Reading a nanobody's interface with a histidine phosphatase

The target is a histidine phosphatase family protein from Sphingobacteriaceae: MAKELIIIRHAKSDWGNANLSDFDRPLNKRGRTNAPEMAHRLVKQKIKPQLIVSSNALRAITTAKFFADTWQMPLDEIKQEPRIYEANVRTLLEVVNKLDNKFDQIALFGHNPGLTDLVNYFDGHIDNMPTCSVVLLQFPFNDWAMASEGTAKVLLFDYPKSGED

The binder starts as this 116-residue nanobody: QVQLQESGGGLVQAGGSLRLSCAASGNIFRIEEMGWYRQAPGKEREFVAGIEGGRTDYADSVKGRFTISRDNAKNTVYLQMNSLKPEDTAVYYCAARGYSESDDYWGQGTQVTVSS

The two are predicted to dock like this:
Amino acid sequence: MAKELIIIRHAKSDWGNANLSDFDRPLNKRGRTNAPEMAHRLVKQKIKPQLIVSSNALRAITTAKFFADTWQMPLDEIKQEPRIYEANVRTLLEVVNKLDNKFDQIALFGHNPGLTDLVNYFDGHIDNMPTCSVVLLQFPFNDWAMASEGTAKVLLFDYPKSGED
Amino acid sequence: QVQLQESGGGLVQAGGSLRLSCAASGNIFRIEEMGWYRQAPGKEREFVAGIEGGRTDYADSVKGRFTISRDNAKNTVYLQMNSLKPEDTAVYYCAARGYSESDDYWGQGTQVTVSS
């Protein structure tokens, strides 16, 4: 089957504790609201991964857990990949190229600017991935190792509505 | 690459008002959110108010007394501080957060002193 990659930027994190390391910044209230809402949008469209891969930074793994709960997937089956934290596009590509081929639909939770750059490397043509945004990419092959420059088609780009004026 | 310049601080009597301004310059399209923090002597820096896409948020201690607003044409964020109390005495910092998560920007701070 063709490979599909669901790229998700973590939900909005807290500003309120300047003494925490960046790695340990938690989601704020808006982030905890947005994550299950965006996950429900994916369920409504019948978009569900077979495997969840996430950065182990607190805001990313917490976002992934909200999505896993909504997808009714076991939280202990989320694969934590430390290389995603603060990764550039080269590192993210290496992660994608080494994904397990027994899974055809994989969700990857990460950070900017690396995620925006990765989407555009695969031919996404987007300006920015806001927090808790979702990009669904489709590749015309069945091997993650073949994912390379310009090889994806964007099937979905969605994000929390910022204009709740 | 983003520069923040605060102004409007000073000395004011309790019950008075001040308006702080924060002008952003440089690569401003990288900014998703702007806001204000404050730090009193011997205390941690604390959140005061923030604005993102027209949406505002306030610390409980300032709700109803402070108002944050943005002039998009001037890339300037304002903090209108009314009914000031001595407990509001602090250095007030403008802050901006970009879409890159390592790109937090801070101003130099402006002193606000509220006398009884």
């Amino acid at each position: 089957m063709a490979k599909e990659l669901i790229i998700i930027r973590h939900a909005k994190s807290d500003w309120g504790n300047a003494n925490l390391s960046d790695f340990d910044r938690p989601l704020n209230k808006r982030g905890r609201t947005n994550a299950p809402e965006m996950a429900h949008r994916l369920v409504k469209q019948k978009i569900k991964p077979q495997l969840i891969v996430s950065s182990n930074a607190l805001r990313a793994i917490t976002t992934a857990k909200f999505f896993a709960d909504t997808w009714q997937m076991p939280l202990d089956e989320i694969k934590q990949e430390p290389r995603i934290y603060e990764a550039n596009v080269r590192t993210l590509l290496e992660v994608v190229n080494k994904l397990d081929n027994k899974f055809d639909q994989i969700a990857l939770f990460g950070h900017n600017p690396g995620l925006t750059d990765l989407v555009n490397y695969f031919d996404g043509h987007i300006d920015n991935m806001p927090t808790c945004s979702v990009v669904l990419l489709q590749f015309p092959f069945n091997d993650w190792a073949m994912a390379s420059e310009g090889t994806a088609k964007v099937l979905l780009f969605d994000y929390p509505k910022s204009g709740e004026d | 690459q983003v520069q923040l310049q605060e102004s409007g601080g000073g000395l004011v009597q309790a019950g008075g008002s001040l308006r702080l301004s924060c002008a952003a310059s440089g690569n401003i399209f990288r900014i998703e959110e702007m806001g204000w923090y404050r730090q009193a002597p011997g205390k941690e820096r604390e959140f005061v108010a923030g604005i993102e896409g027209g949406r505002t948020d306030y610390a409980d201690s300032v709700k109803g007394r402070f108002t944050i607003s943005r002039d998009n044409a001037k890339n300037t964020v304002y903090l209108q501080m009314n009914s000031l109390k001595p407990e509001d005495t602090a250095v007030y910092y403008c802050a901006a957060r970009g879409y890159s998560e390592s790109d937090d920007y801070w101003g130099q701070g402006t002193q606000v002193t509220v006398s009884s």

Residues are numbered sequentially along each chain, without an antibody numbering scheme. The site on the target is mostly loops, which supply H10, K12, W15, G16, N19, R25, N28, E86, H111, N112, N128, T131 and S162. Helices add D22, K29, R30, R59 and P113, and a strand adds R9. The structures here are modeled, so every effect on binding is a prediction and not a measurement. The starting nanobody cannot be placed on the target with confidence, and each design is made from the best design so far.

We begin with F29->S + S100->N. In simulations of the complex, this variant is predicted to bind more favorably than the starting nanobody. It takes up a definite position, with N100 in CDR3 resting against the target's P113, while S29 in CDR1 makes no lasting contact. Asparagine offers a proline ring a little more surface than serine does, but losing the bulky phenylalanine could also alter how CDR1 folds, so neither change can take the credit alone. Both are carried forward.

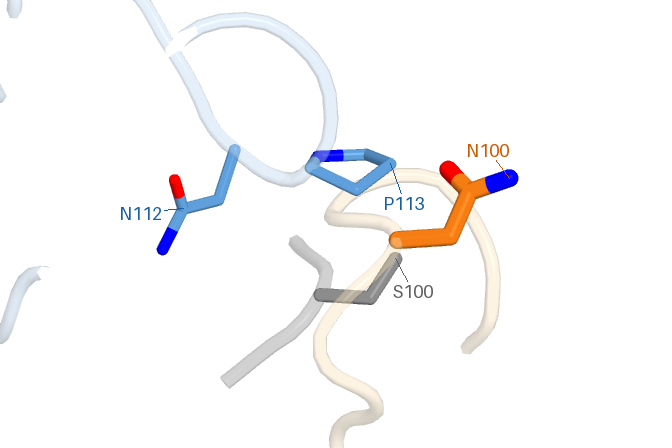
S100->N is shown near the target's N112 and P113, with the old side chain gray, the new one orange and target residues blue. Only one of the repeated predictions is pictured each time, with dashes for its possible hydrogen bonds; a bond that most other predictions lack is treated as absent in the text.

Next comes N100->Q + S102->V, and predicted binding goes down sharply. Before the changes, the binder's N100 lies against the target's P113 and its S102 has no steady partner. Afterward the model cannot place the binder reliably. Glutamine may be too long for the spot beside P113, or the branched valine may restrict the CDR3 backbone. Both changes are dropped.

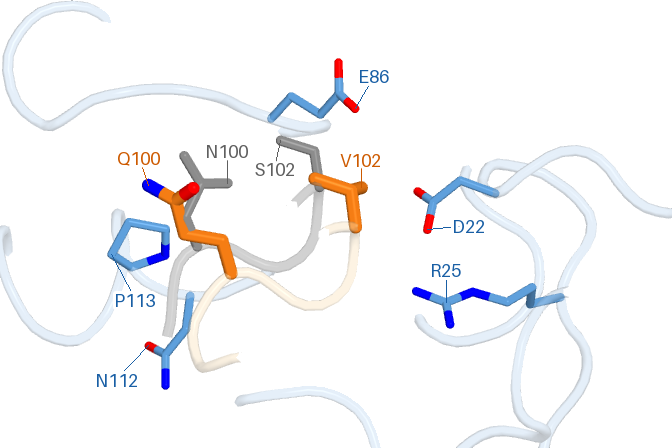
N100->Q + S102->V is shown with the target's D22, R25, E86, N112 and P113.

For the A95->D + R97->M variant, predicted affinity declines. Both original CDR3 residues touch the target's W15, and R97 also sits near the like charge of the target's R25. Methionine would remove that repulsion, yet the variant has no dependable placement. One plausible reason is that aspartate puts a charge against the tryptophan ring, where it would be hard to keep hydrated. A95 and R97 stay.

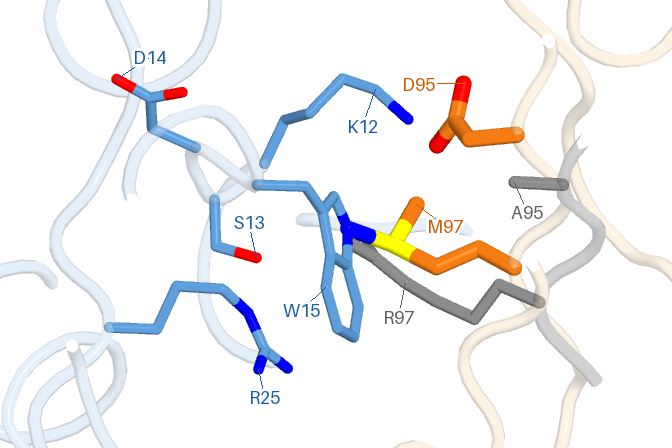
A95->D + R97->M is shown with the target's K12, S13, D14, W15 and R25.

According to the prediction, G35->F + A95->M makes the binder much worse at holding the target. The binder's G35, at the end of CDR1, grazes the target's W15, and its A95 sits against the same residue. With the larger side chains, no clear binding position emerges. Greasy groups usually suit a tryptophan, but these small residues probably leave the room that its ring occupies. The pair is discarded.

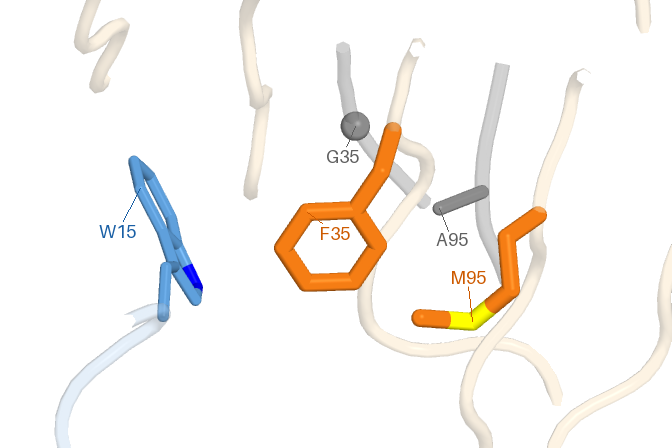
G35->F + A95->M is shown beside the target's W15.

Carrying E32->Q + Y99->F, the binder is expected to attach far less firmly. E32 in CDR1 forms a salt bridge with the target's R9 and a hydrogen bond to its N128, and Y99 in CDR3 leans on that same asparagine. The variant's placement is uncertain. These changes look conservative, but one removes a charge and the other a hydroxyl. The lost charge is the more obvious suspect, though the pairing leaves that unproven. Neither is kept.

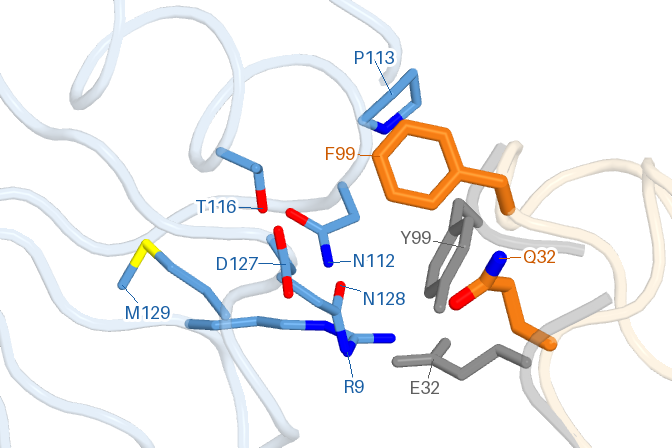
E32->Q + Y99->F is shown with target residues including R9, N112, P113 and N128.

Judged against the best design so far, the D57->E variant's predicted hold is looser. D57 in CDR2 lies against the target's R30, and with glutamate the model no longer settles on a position for the binder. The charge is the same and the side chain is only one carbon longer, which suggests that the reach of this acid matters. The aspartate stays.

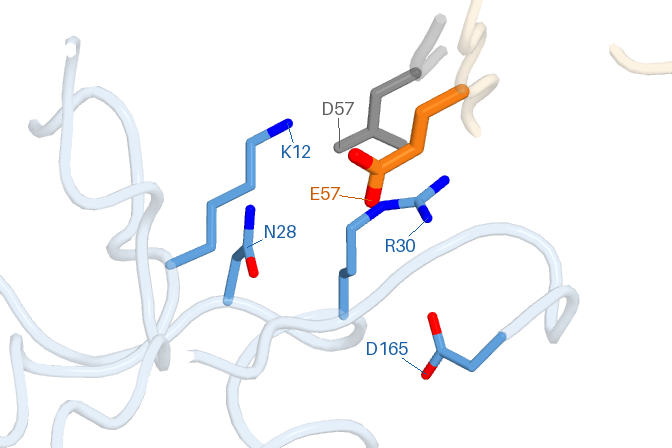
D57->E is shown with the target's K12, N28, R30 and D165.

In simulations, the Y58->I + N100->Q variant is predicted to bind less favorably than the best design so far. Y58 in CDR2 has no regular contact with the target, whereas N100 touches the target's P113, and the variant again lacks a trustworthy placement. Glutamine at 100 has now appeared in two designs predicted to be weaker. That casts suspicion on it, but each time it has a companion that could be responsible. Both changes are set aside.

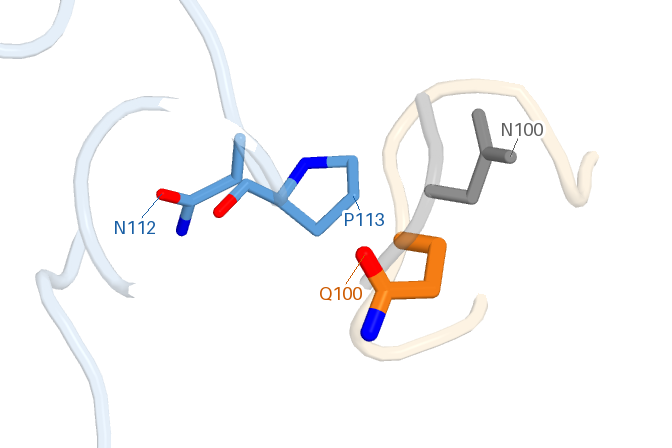
N100->Q is shown near the target's N112 and P113.

With E52->K + A96->H, computed binding goes down steeply. E52 in CDR2 forms a salt bridge with the target's K12, and A96 in CDR3 only brushes the target's W15. The variant finds no convincing position. Reversing the charge at 52 would turn an attraction into a repulsion, and histidine may crowd the base of CDR3. Neither change goes forward.

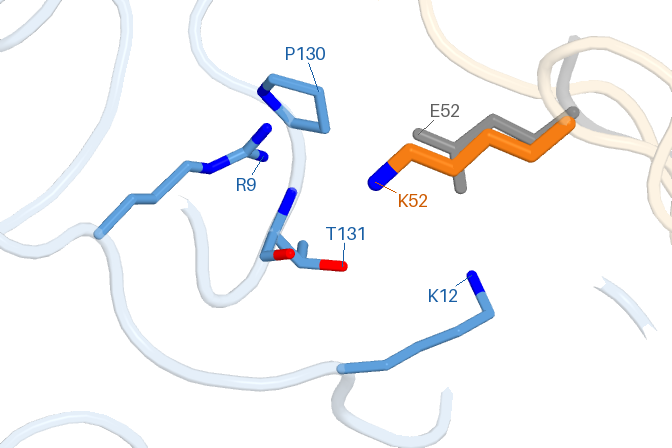
E52->K, with the variant laid onto the earlier design's pose, is shown with the target's R9, K12, P130 and T131.

For the S102->K + D104->F variant, predicted affinity improves greatly. In CDR3, S102 has no steady partner, but K102 lies along the target's E86 and forms a salt bridge with it. D104 only skims the target's R25, whereas F104 rests against the target's W15. Each new side chain suits its partner, a base meeting an acid and a ring meeting a ring, though their separate contributions are unknown.

The rest of the interface adjusts too. The binder's framework F47 comes against the target's W15, and its E52 and D57 gain hydrogen bonds to the target's T131 and N28, respectively. E52 gives up its salt bridge with the target's K12, and the binder's R97 no longer packs against W15. This becomes the best design so far, with both changes retained.

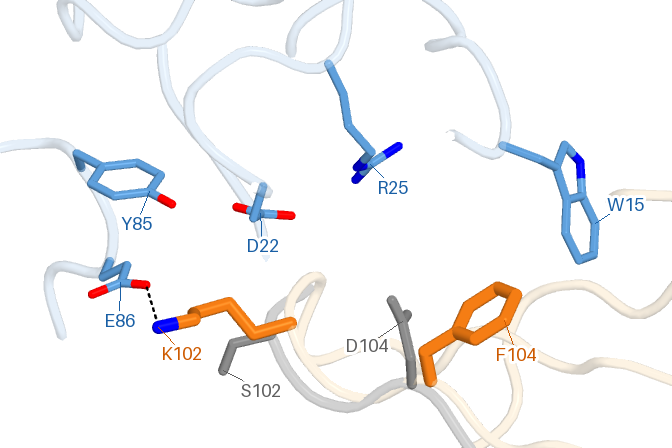
S102->K + D104->F is shown with the target's W15, D22, R25, Y85 and E86.

The prediction has R55->K + R97->K making the binder much worse at holding the target. R55 in CDR2 lies against the target's R30, despite their like charges, and hydrogen-bonds to the backbone of the target's P160. K55 keeps that bond and moves against the target's K161. In CDR3, R97 hydrogen-bonds to the backbone of the target's W15, while K97 merely presses against W15 and sits near the target's positive R9.

Elsewhere, the binder's Y37 loses its hydrogen bond to the backbone of the target's G16, keeping only a packing contact there. The binder's F47 leaves the target's W15, and its E52 lets go of the target's T131. Lysine preserves charge but apparently cannot copy arginine's geometry at one or both positions. The arginines stay.

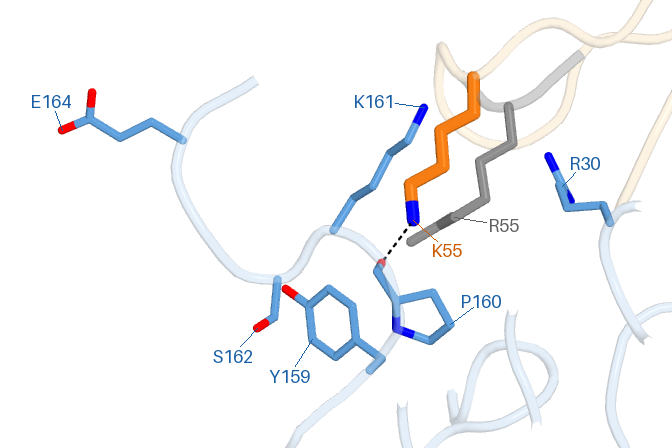
R55->K is shown with the target's R30, Y159, P160, K161, S162 and E164.

Carrying E33->K + E52->L, the binder is predicted to attach much less firmly. E33 in CDR1 forms a salt bridge with the target's K12 and both touches and hydrogen-bonds to the target's W15. E52 at this stage pairs with the target's R30 and hydrogen-bonds to its T131. The variant cannot be positioned with confidence. Removing both acids and adding a lysine probably leaves the binder poorly matched to this positive patch, and the changes are dropped.

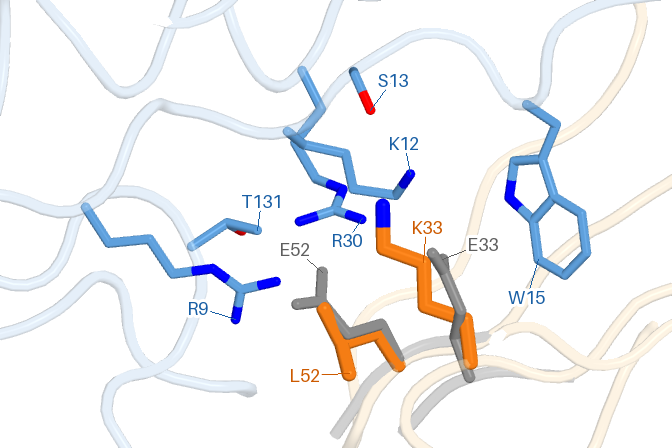
E33->K + E52->L, with the variant laid onto the earlier design's pose, is shown with the target's R9, K12, S13, W15, R30 and T131.

Against the best design so far, the R55->V + K102->R variant has a looser modeled hold. V55 touches the target's S162 in place of R30 and P160, and R102 keeps the lysine's packing and salt bridge with the target's E86. The binder's E52 and D60 gain salt bridges with the target's K12 and K29, respectively. However, the binder's Y37 loses its hydrogen bonds to the backbone of the target's W15 and G16, and its F47 comes away from W15. The new charge pairs seem not to make up for the poorer fit around the tryptophan. Neither change is kept.

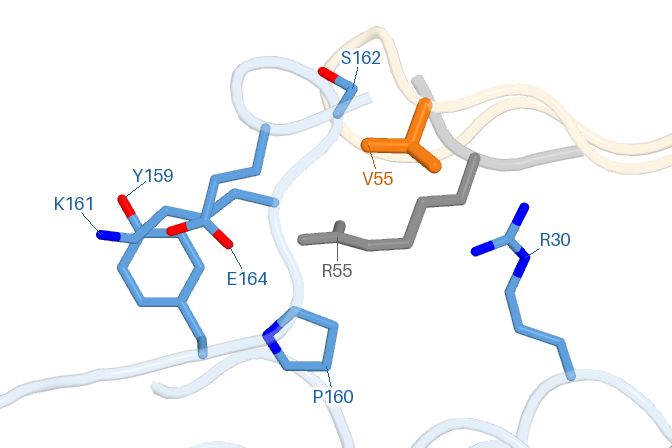
R55->V is shown with the target's R30, Y159, P160, K161, S162 and E164.

In simulations, the G50->N + T56->V variant is predicted to bind about as favorably as the best design so far. In CDR2, N50 makes fuller contact with the target's W15 than glycine does, and V56 grazes the target's R30 just as threonine does. Meanwhile, the binder's Y37 and R97 lose hydrogen bonds to the backbone of the target's G16 and W15, respectively. The gain and the losses may cancel, and the changes are not carried forward.

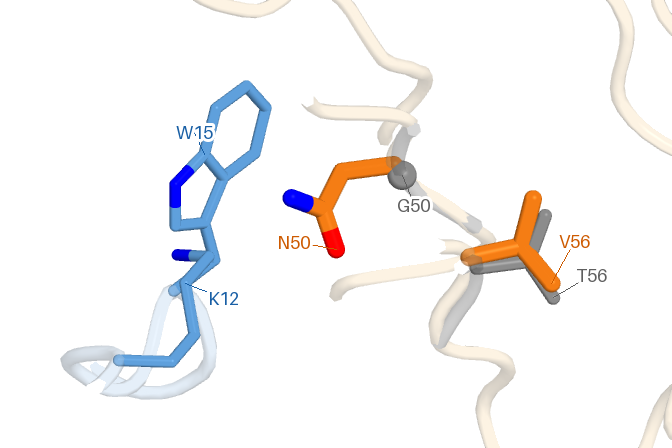
G50->N + T56->V is shown with the target's K12 and W15.

With R55->G, predicted binding goes up. Glycine gives up the arginine's hydrogen bond to the backbone of the target's P160 and only just reaches the target's R30, and the binder's E52 loses its bond to the target's T131. The likely benefit is that a positive charge no longer presses against R30. Valine also removes that charge yet appears in a design predicted to be weaker, so either its companion K102->R is costly or glycine's small size and flexibility matter too. R55->G is kept.

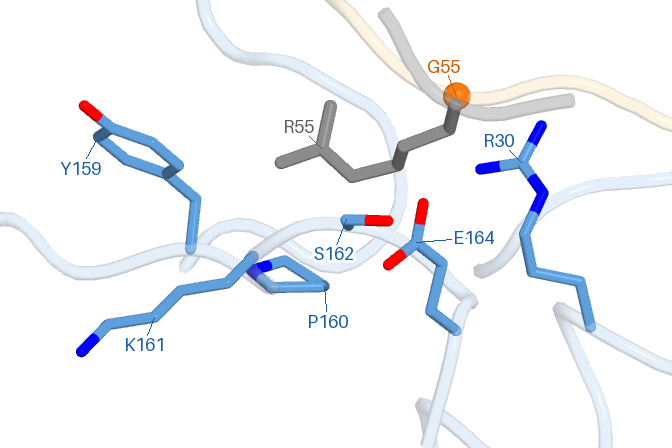
R55->G is shown with the target's R30, Y159, P160, K161, S162 and E164.

For the I51->F variant, predicted affinity declines markedly. Neither side chain at this CDR2 position has a steady contact with the target, so the effect is probably indirect, with the larger ring disturbing the nanobody's own packing. The binder's Y37 loses its hydrogen bonds to the backbone of the target's W15 and G16, and its E44 loses one to the target's N19. The binder's R97 also approaches the target's like-charged R9. New contacts, from the binder's D60 to the target's K29 and from its A95 to W15, evidently do not compensate. I51 stays.

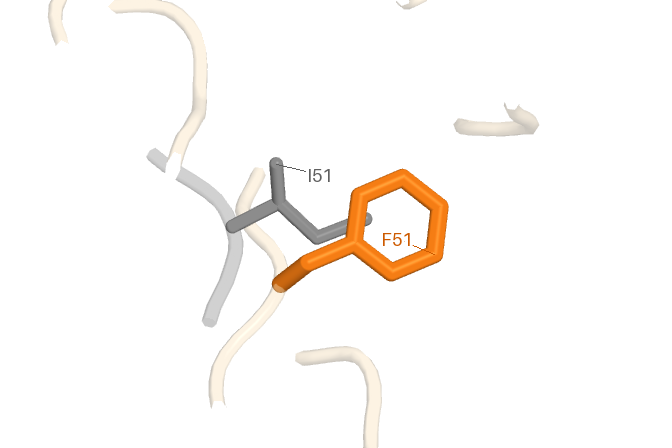
I51->F is shown, with no target residue close enough to be drawn.

The best design overall carries F29->S + R55->G + S100->N + S102->K + D104->F. It has a confidently modeled interface and is predicted to bind far better than the starting nanobody. Its sequence is: QVQLQESGGGLVQAGGSLRLSCAASGNISRIEEMGWYRQAPGKEREFVAGIEGGGTDYADSVKGRFTISRDNAKNTVYLQMNSLKPEDTAVYYCAARGYNEKDFYWGQGTQVTVSS

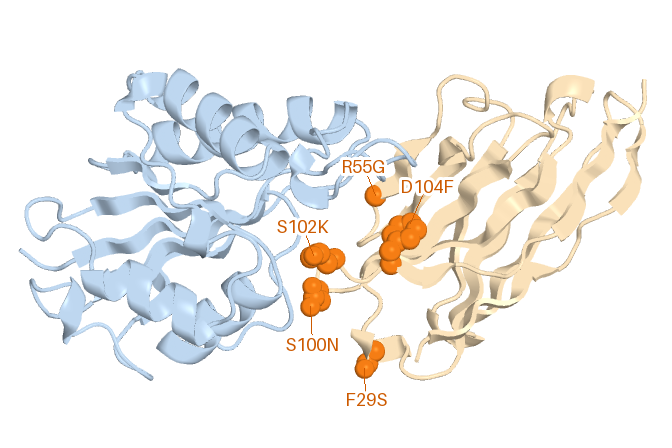
The whole final complex is shown with the target pale blue, the binder pale orange and the side chains that differ from the start as orange spheres.

The predictions favor a binder that encloses the target's W15 with the aromatic Y37, F47 and F104, while Y37 and R97 hydrogen-bond to the backbone of that loop. They also favor acids facing the target's positive residues: E32 toward R9, E33 toward K12, and E52 and the short D57 toward R30. The binder's E101, never changed here, forms salt bridges with the target's R9 and R59 and hydrogen-bonds to H10, H111 and the backbone of N112. Around these, the best design sets K102 against the target's acidic E86, N100 against P113, Y99 against N128 and E44 against N19, with glycine favored over arginine at binder position 55.

The predictions argue against removing or reversing the binder's interface acids, lengthening D57, putting a bulky ring at 51, or filling the space around the target's W15 from positions 35 and 95. Much of this evidence comes from paired changes, so it speaks more firmly about the overall pattern than about any one residue.